The target was a bacterial protein containing a PD-(D/E)XK endonuclease-like domain. Its site was a helical stretch offering both hydrophobic and charged side chains, flanked by loops and strands.

The target's sequence was: MAVLRTDPYIWVTWLTKLLAGESMCEWSSWFRAHHKDYDKLPAEFDVATWTIDHRELVNARRDQLLDDGYTVHIEDENAFRRIGKTGIVVSGKPDILAIRDNVGVIEDCKTGRPRTSDQLQVLLYMLLLPIRNPLCENVTLSGRVVYKTNGVDIPSAGPDARFRERFVEMVQKVGGEKPLPKSPTWAECRWCDIGPADCLYRVSEPPESAEAETDLF

The starting design, an 89-residue minibinder, was: MTDEEAYEKALKNLKKLGIKEPPSAFPYEKDGKLYFVFALRITKEQYKKIKKILKDPNNSLIKDLIVILAQQNDPDDFWLIIYVIEELN

Here is the predicted structure of the unmutated complex.
């Protein structure tokens, strides 16, 4: 049963697709920011297929970083919680933090197709993880999005003033009292874990003849 | 091991982890290997308890199994996934 949160609470990945323009349903992020313990839709096959691949990527990177002389912190060790001036909480869990002397890298492993939101996620970690974190003191942090066969490096200057402004605006929007607009489409709803008990406008079936076919050829 | 042996081994381990009503297993193939897979949501308390158990790589609950804890894009969406490797015919 959905329970109203005492304070708005935002998980980093609820912002990334909105910031990237990859998701139009702002309401789902707003709902999660204000509610907990809602009945989540089943995801057993998708989670299982993702989990083993993701673990392999994380382990491969950890081993390489250790071999390169880094001290490596994994998953739960990197969980953070930051509270803004208005009481809105932002939390996340970077896959990897690796530090060697005065340089470090935050890495996040992705098993799917590369997306712009992947880089925004690492940018958010680079912005938020170092705050009041003794491990990051006097460390120049870069970022890396890790894919199965390649990666995208993010320089330490990546989370600039313009990015910080976009982040603050989105946090205030998602953490605000007023519900945000829904975008009830199959493309959005098929990956959303919020069920019909909490979202009455949820689209549960693909649109009929949604393919963009042409008789021209 | 057989599908039945894999299922029963996973059931025993789930009970020892405090999970009374395990989900149905399903097949999953990756890189030429066939798995029987149990995937279920668990509580934060179960996640913490199982995490301690998994720190010991010689724990009998994880011998001959691949056991992974995962957290999905949510502070409160925790998963336990158990993969049991089968021989391919």
């Amino acid at each position: 049963m959905a329970v109203l949160r005492t304070d708005p609470y935002i998980w980093v990945t609820w912002l990334t697709k909105l910031l990237a323009g990859e998701s139009m349903c702002e309401w789902s992020s707003w709902f999660r920011a204000h509610h907990k313990d809602y009945d989540k839709l089943p995801a057993e096959f998708d989670v299982a297929t993702w989990t083993i691949d993701h673990r392999e990527l994380v382990n491969a990177r950890r081993d390489q970083l250790l071999d390169d002389g880094y001290t490596v912190h994994i998953e739960d060790e990197n969980a953070f919680r930051r509270i803004g001036k208005t009481g809105i909480v932002v939390s996340g869990k970077p896959d990897i933090l690796a530090i060697r002397d005065n340089v470090g890298v935050i890495e996040d492993c992705k098993t799917g197709r590369p997306r712009t939101s992947d880089q925004l996620q690492v940018l958010l970690y680079m912005l938020l993880l170092p705050i009041r974190n003794p491990l990051c003191e006097n460390v120049t942090l870069s970022g890396r999005v890790v894919y199965k066969t390649n990666g995208v490096d993010i320089p330490s200057a990546g989370p600039d003033a313009r990015f910080r402004e976009r982040f603050v605006e989105m946090v205030q929007k998602v953490g605000g009292e007023k519900p945000l607009p829904k975008s009830p489409t199959w493309a959005e709803c098929r990956w959303c874990d919020i069920g019909p008990a909490d979202c009455l406008y949820r689209v549960s079936e693909p649109p009929e003849s949604a393919e963009a076919e042409t008789d021209l050829f | 091991m057989t599908d039945e042996e894999a299922y029963e081994k996973a059931l025993k381990n789930l009970k020892k982890l405090g999970i009374k009503e395990p989900p149905s297993a399903f097949p999953y193939e990756k890189d030429g290997k066939l798995y029987f897979v149990f995937a279920l949501r668990i509580t934060k308390e179960q996640y913490k308890k199982i995490k301690k158990i998994l720190k010991d790589p010689n724990n009998s609950l994880i011998k001959d199994l691949i056991v992974i804890l995962a957290q999905q894009n949510d502070p409160d969406d925790f998963w336990l996934i158990i993969y049991v490797i089968e021989e391919l015919n």

Every structure and change in binding described here was computed, not measured. Each variant was made from the best design so far, the baseline, and compared with it. Mutations always came in pairs, so neither could take sole credit or blame.

With A39D+D74P, binding was expected to fall sharply. In the binder's sheet, Ala39 had rested against the target's Glu44, while Asp74 had touched the target's Trp14 and formed a salt bridge with its Lys40. No reliable pose emerged for the variant. An acid beside a glutamate and a proline in a strand were both plausible liabilities.

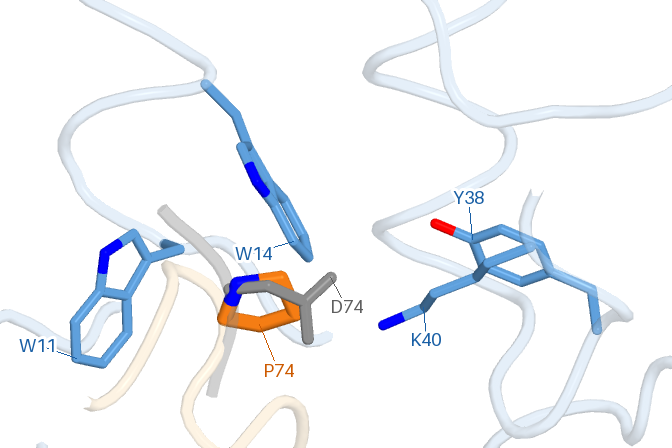
D74P is shown with target Trp11, Trp14, Tyr38 and Lys40, with the old side chain gray, the new one orange and target residues blue. Dashes in these pictures mark polar contacts in a single prediction; the discussion ignores those that don't recur across predictions.

Consider F26Y+K30M, which greatly worsened predicted binding. On the binder's first strand, Phe26 had covered target Glu44, Phe45 and Ala48; tyrosine kept only Phe45, hydrogen bonding to its backbone. Methionine preserved Lys30's contact with target Ile52 but, being uncharged, gave up its salt bridges to Asp53 and Glu56.

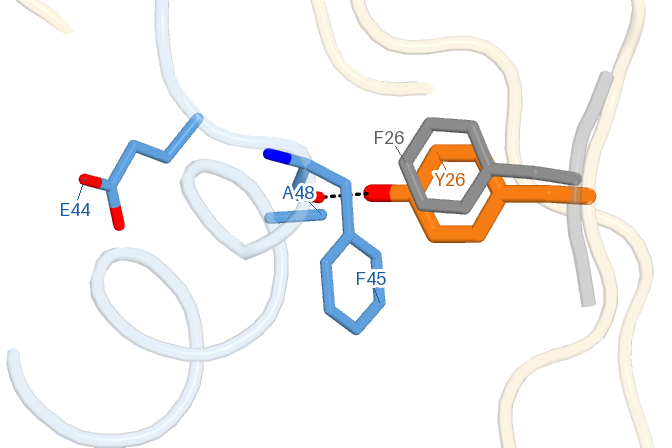
F26Y is shown with target Glu44, Phe45 and Ala48.

Variant R41L+A70S gave a large predicted loss of affinity. The binder's Arg41, on the second strand, had lain against target Lys40 and hydrogen bonded to the backbone of Leu41. Leucine, shorter and nonpolar, did neither. Binder position 70 only grazed the target as either alanine or serine.

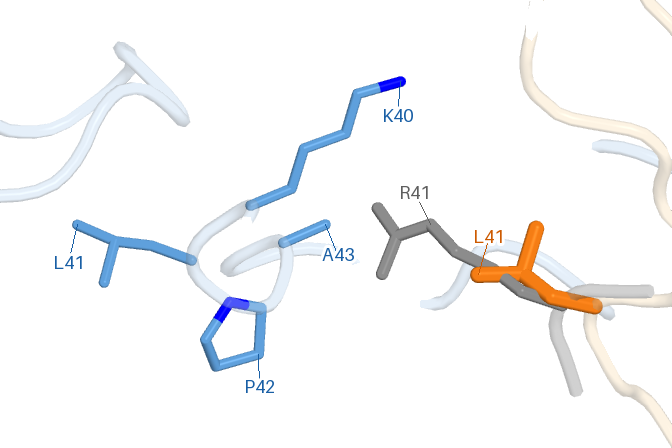
R41L is shown with target Lys40, Leu41, Pro42 and Ala43.

Once F26K+P75E was introduced, binding was expected to decrease. Lysine traded the binder's Phe26 packing for a salt bridge to target Asp46. In a binder loop, glutamate kept Pro75's contacts with target Tyr9, Trp11 and Trp14 and added a hydrogen bond to Tyr9. The pose shifted, and the new polar contacts apparently did not compensate.

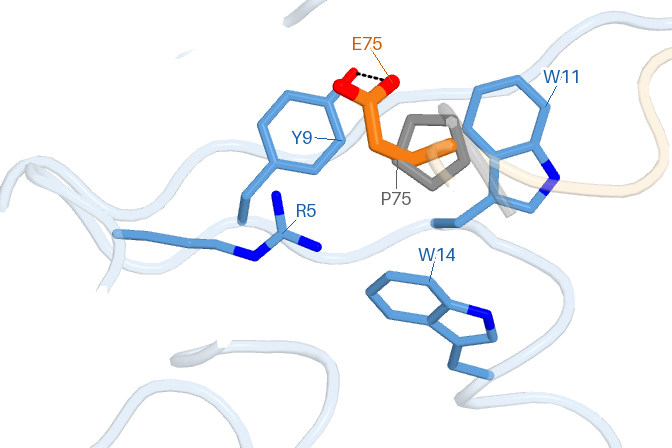
P75E is shown with target Arg5, Tyr9, Trp11 and Trp14.

The pair N73L+I81F improved predicted binding. On the binder's fourth strand, Asn73 had contacted target Thr13 and Trp14; leucine instead packed against Val47 and Trp50, and its backbone hydrogen bonded to Trp11. On the fifth strand, phenylalanine met the same target residues as Ile81: Val47, Ala48 and Thr51. Fuller hydrophobic coverage of the helix may explain the gain. This became the baseline.

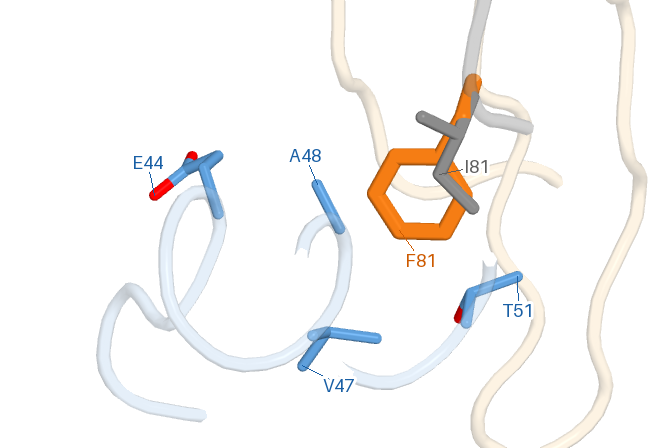
I81F is shown with target Glu44, Val47, Ala48 and Thr51.

Variant Y35M+R41N showed a predicted drop in affinity. The binder's Tyr35, on the second strand, had touched target Ile52, and methionine found no lasting partner. Asparagine lost Arg41's hold on target Lys40 and Leu41, perhaps because it could donate a hydrogen bond but lacked the reach.

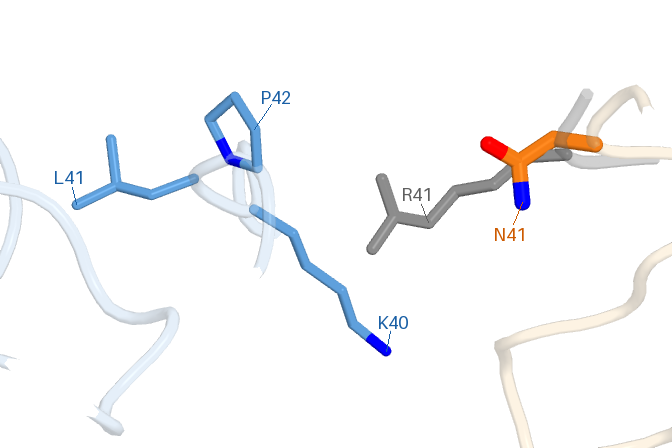
R41N is shown with target Lys40, Leu41 and Pro42.

With L73M+D77F, binding was expected to decrease steeply. Methionine lost the binder's Leu73 packing against target Val47 and Trp50, and the backbone hydrogen bond moved back to Trp14. Phenylalanine removed binder Asp77's like-charge pairing with target Asp193 and still touched Lys40, but any relief was evidently outweighed.

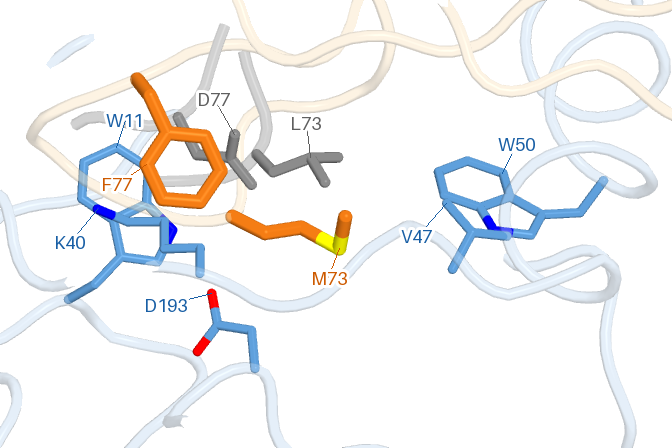
L73M+D77F is shown with target Trp11, Lys40, Val47, Trp50 and Asp193.

Next came Y28T+L69Q, which made predicted binding much worse. The binder's Tyr28 had spanned target Phe45 and Thr49, whereas the small threonine hardly reached Thr49. On the binder's fourth strand, Leu69 had covered target Thr51, Ile52 and Arg55; polar glutamine kept only Arg55. Both mutations thinned the packing along the helix.

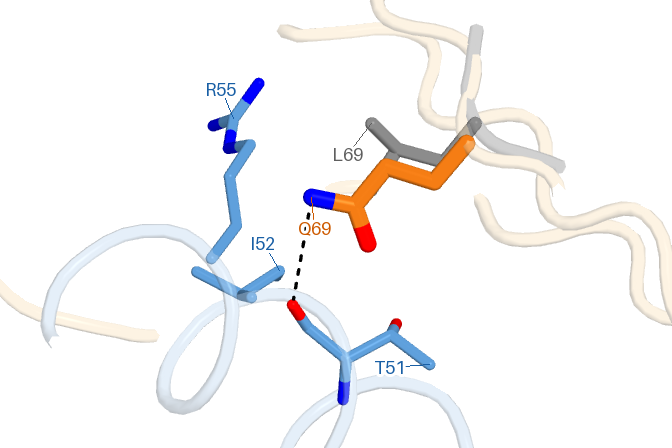
L69Q is shown with target Thr51, Ile52 and Arg55.

For F26H+D76E, the prediction was a large affinity loss. Histidine, more polar than the binder's Phe26, held none of its contacts. In the binder's loop, glutamate retained Asp76's salt bridge to target Arg5 and added contact with Lys36. That made position 26 the likelier source of the loss.

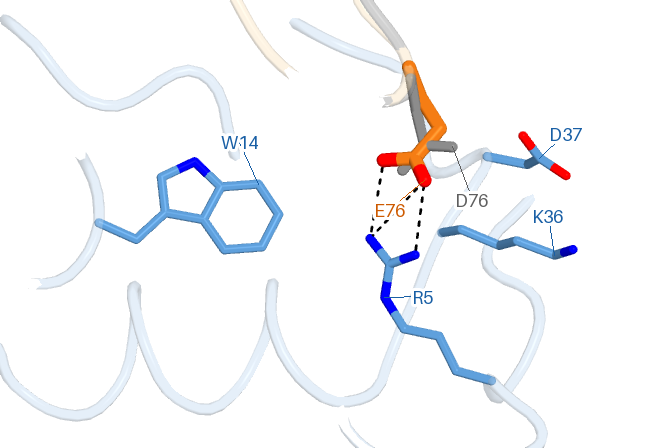
D76E is shown with target Arg5, Trp14, Lys36 and Asp37.

When Y28H+D77Q was tried, binding was expected to weaken. At binder position 28, histidine hydrogen bonded to target Thr49 but let go of Phe45. At position 77, on the fifth strand, glutamine removed the charge near target Asp193 but scarcely met Lys40. The extra hydrogen bond seemed a poor exchange for lost packing.

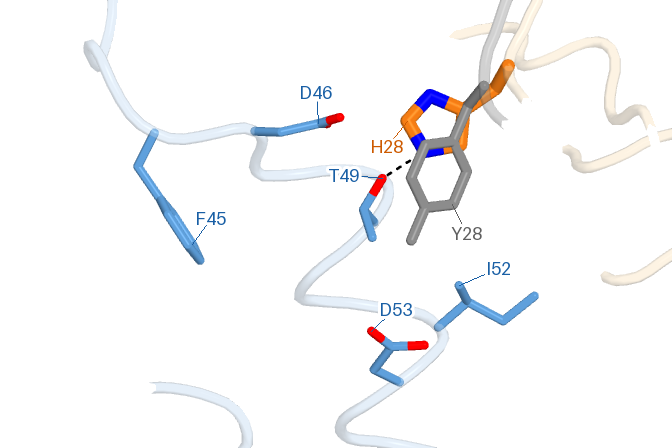
Y28H is shown with target Phe45, Thr49, Ile52 and Asp53.

Consider F26T+A39N, which severely worsened predicted binding. The binder's Phe26 and Ala39 had both rested on target Glu44, and neither polar replacement kept a stable contact. Binder Arg41 also lost its grip, suggesting that this part of the sheet had loosened from the target.

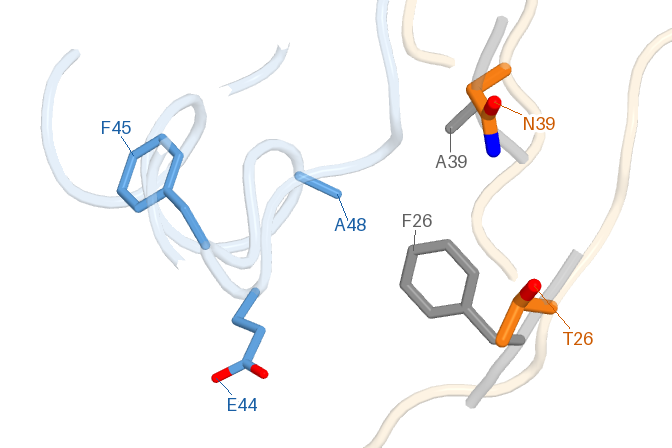
F26T+A39N is shown with target Glu44, Phe45 and Ala48.

Variant S24H+F81R brought a steep predicted loss of affinity. The bulkier histidine lost the contact that binder Ser24, on the first strand, had made with target Glu44. Arginine kept Phe81's contacts with target Val47 and Thr51 but lost Ala48, and its charge probably suited this largely nonpolar patch poorly.

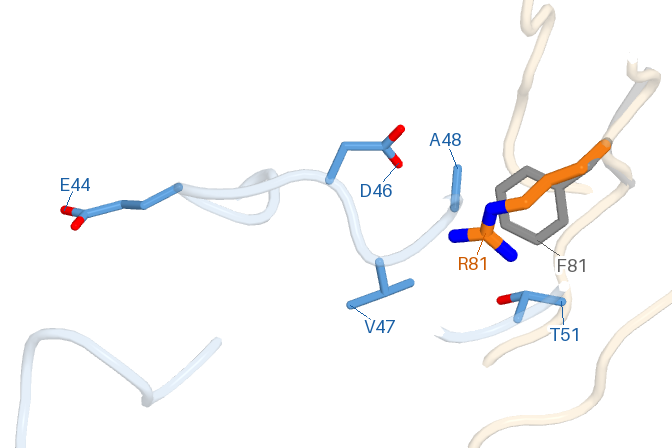
F81R is shown with target Glu44, Val47, Ala48 and Thr51.

With D77E+F81I, binding was expected to decline. At binder position 77, glutamate gained a salt bridge to target Lys40 while remaining near the like-charged Asp193. Restoring isoleucine at 81 kept target Ala48 and Thr51 but lost Val47, consistent with a ring fitting better in this baseline.

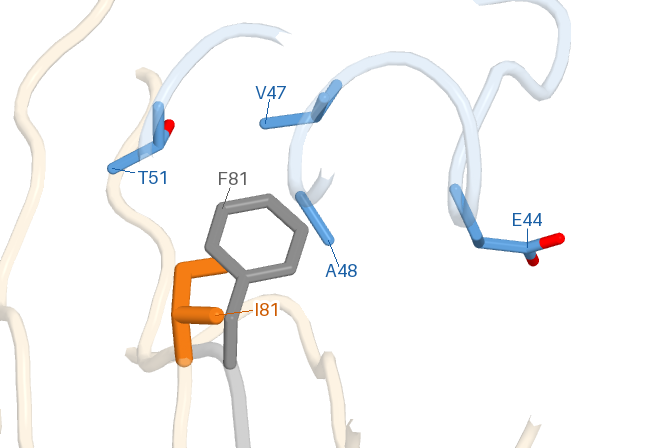
F81I is shown with target Glu44, Val47, Ala48 and Thr51.

The pair A70L+W79Y strengthened predicted binding. Binder Ala70 had lacked a lasting contact; with leucine there, the backbone hydrogen bonded to target Arg55. On the fifth strand, tyrosine kept Trp79's packing against target Glu44 and Val47 while releasing Ala43. Binder Tyr28 also gained a hydrogen bond to target Asp53, so the sheet may have settled differently. Both mutations entered the baseline.

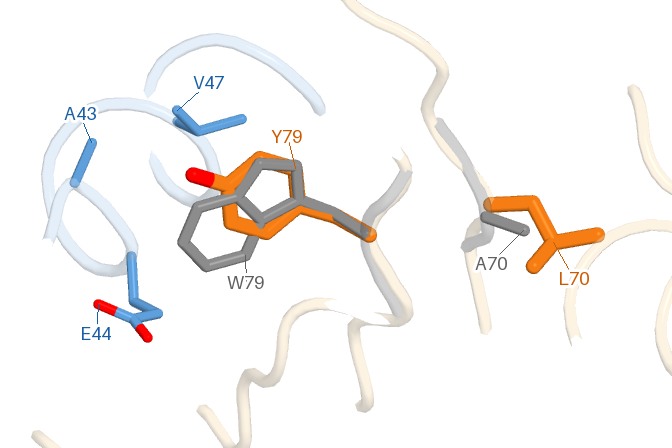
A70L+W79Y is shown with target Ala43, Glu44 and Val47.

Variant Q71I+Y79K produced a predicted affinity loss. The binder's Gln71, on the fourth strand, had touched target Trp50 and hydrogen bonded to Thr51; isoleucine, with no polar group, kept only Trp50. Lysine merely brushed target Glu44 and Val47, so a complementary charge seemed no substitute for the Tyr79 ring.

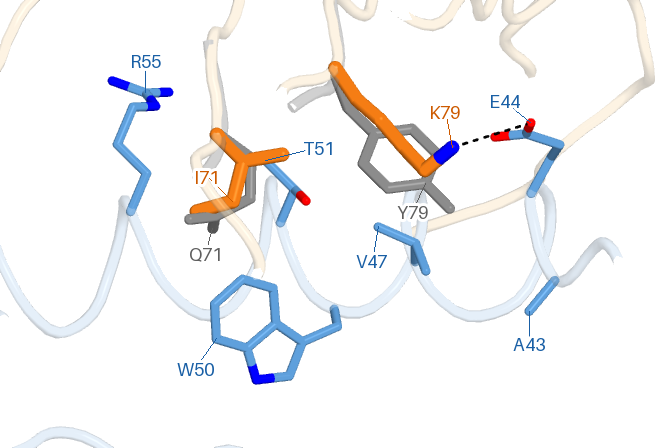
Q71I+Y79K is shown with target Glu44, Val47, Trp50 and Thr51.

Once K30L+Q71E was introduced, binding was expected to drop markedly. Leucine exchanged binder Lys30's salt bridges with target Asp53 and Glu56 for contact with Ile52. Glutamate preserved Gln71's packing but lost the hydrogen bond to target Thr51 and put a negative charge near Glu75. Both mutations plausibly worsened the match with an acidic surface.

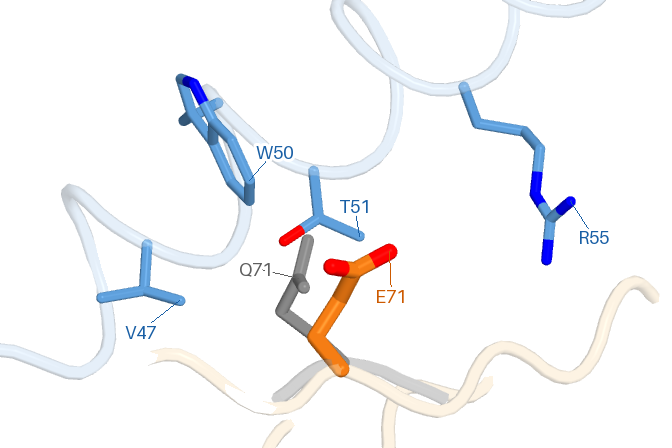
Q71E is shown with target Val47, Trp50, Thr51 and Arg55.

Then came L61Y+L65G, which improved predicted binding. Neither binder position, 61 on the third strand or 65 in a loop, made lasting target contact before or after. Nearby, binder Asn58 gained hydrogen bonds to target Arg55 and Asn59. Direct contacts did not explain the gain, though a reshaped loop might. This variant became the baseline.

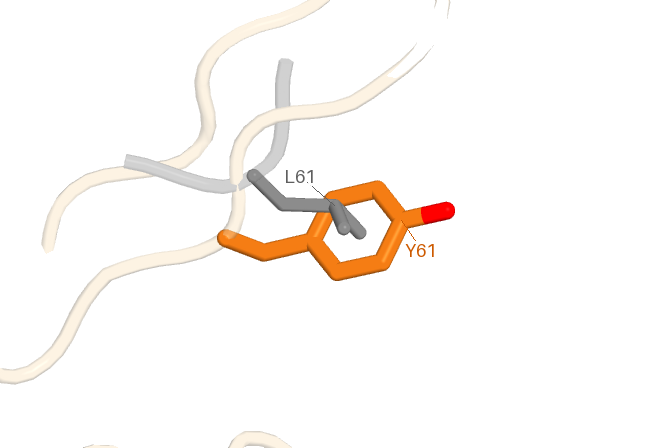
L61Y is shown, with no target residue close enough to be drawn.

Variant R41F+F81L gave a predicted decrease in affinity. Phenylalanine lost binder Arg41's contacts with target Lys40 and Leu41. At binder position 81, leucine kept target Ala48 and Thr51 and reached Ile52, but lost Val47, as isoleucine had.

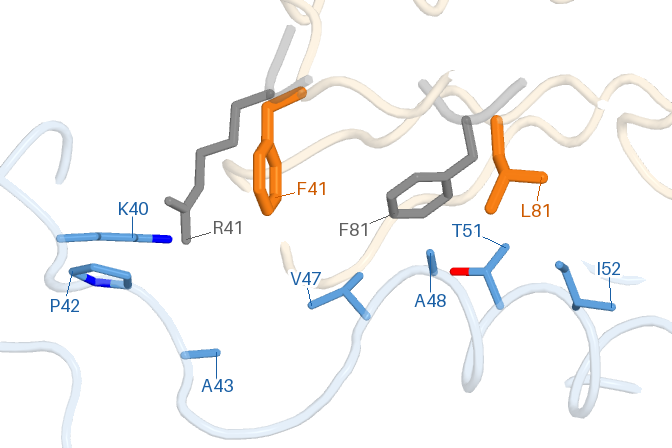
R41F+F81L is shown with target Lys40, Val47, Ala48, Thr51 and Ile52.

The best design therefore carried L61Y+L65G+A70L+N73L+W79Y+I81F. It was predicted to bind far better than the starting design, with a confidently modelled interface.

Its sequence was: MTDEEAYEKALKNLKKLGIKEPPSAFPYEKDGKLYFVFALRITKEQYKKIKKILKDPNNSYIKDGIVILLQQLDPDDFYLFIYVIEELN

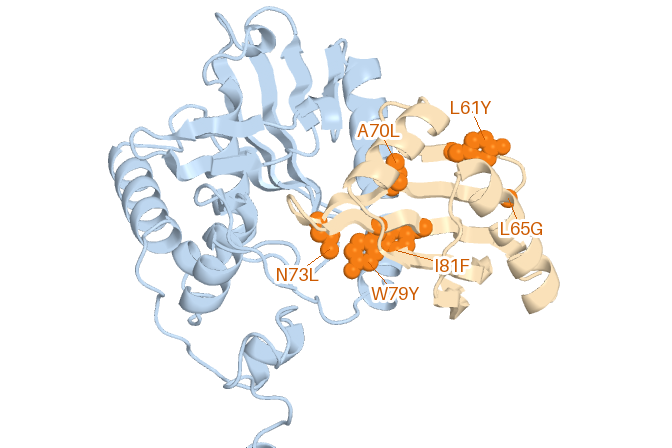
The final complex is shown with the target pale blue, the binder pale orange and the side chains that differ from the start as orange spheres.

What did this target want? Within the limits of paired mutations, the predictions favored a sheet laying aromatic and hydrophobic side chains along the target helix from Glu44 to Arg55. On the binder, that meant phenylalanine at 26 and 81, tyrosine at 28, 35 and 79, leucine at 69 and 73, and a small alanine at 39.

Around that packing, they favored specific polar partners: binder Arg41 reaching the backbone of target Leu41, Lys30 pairing with target Asp53, and neutral Gln71 bonding to target Thr51. Leu70, Tyr61 and Gly65 accompanied predicted gains, possibly through backbone positioning.

The changes to avoid were those accompanying predicted losses: polar or charged replacements for the packing residues, nonpolar replacements for the polar partners, new acids near the target's acids, and proline in the fourth strand. A new hydrogen bond or salt bridge did not rescue predicted binding when it came with the loss of a ring's packing.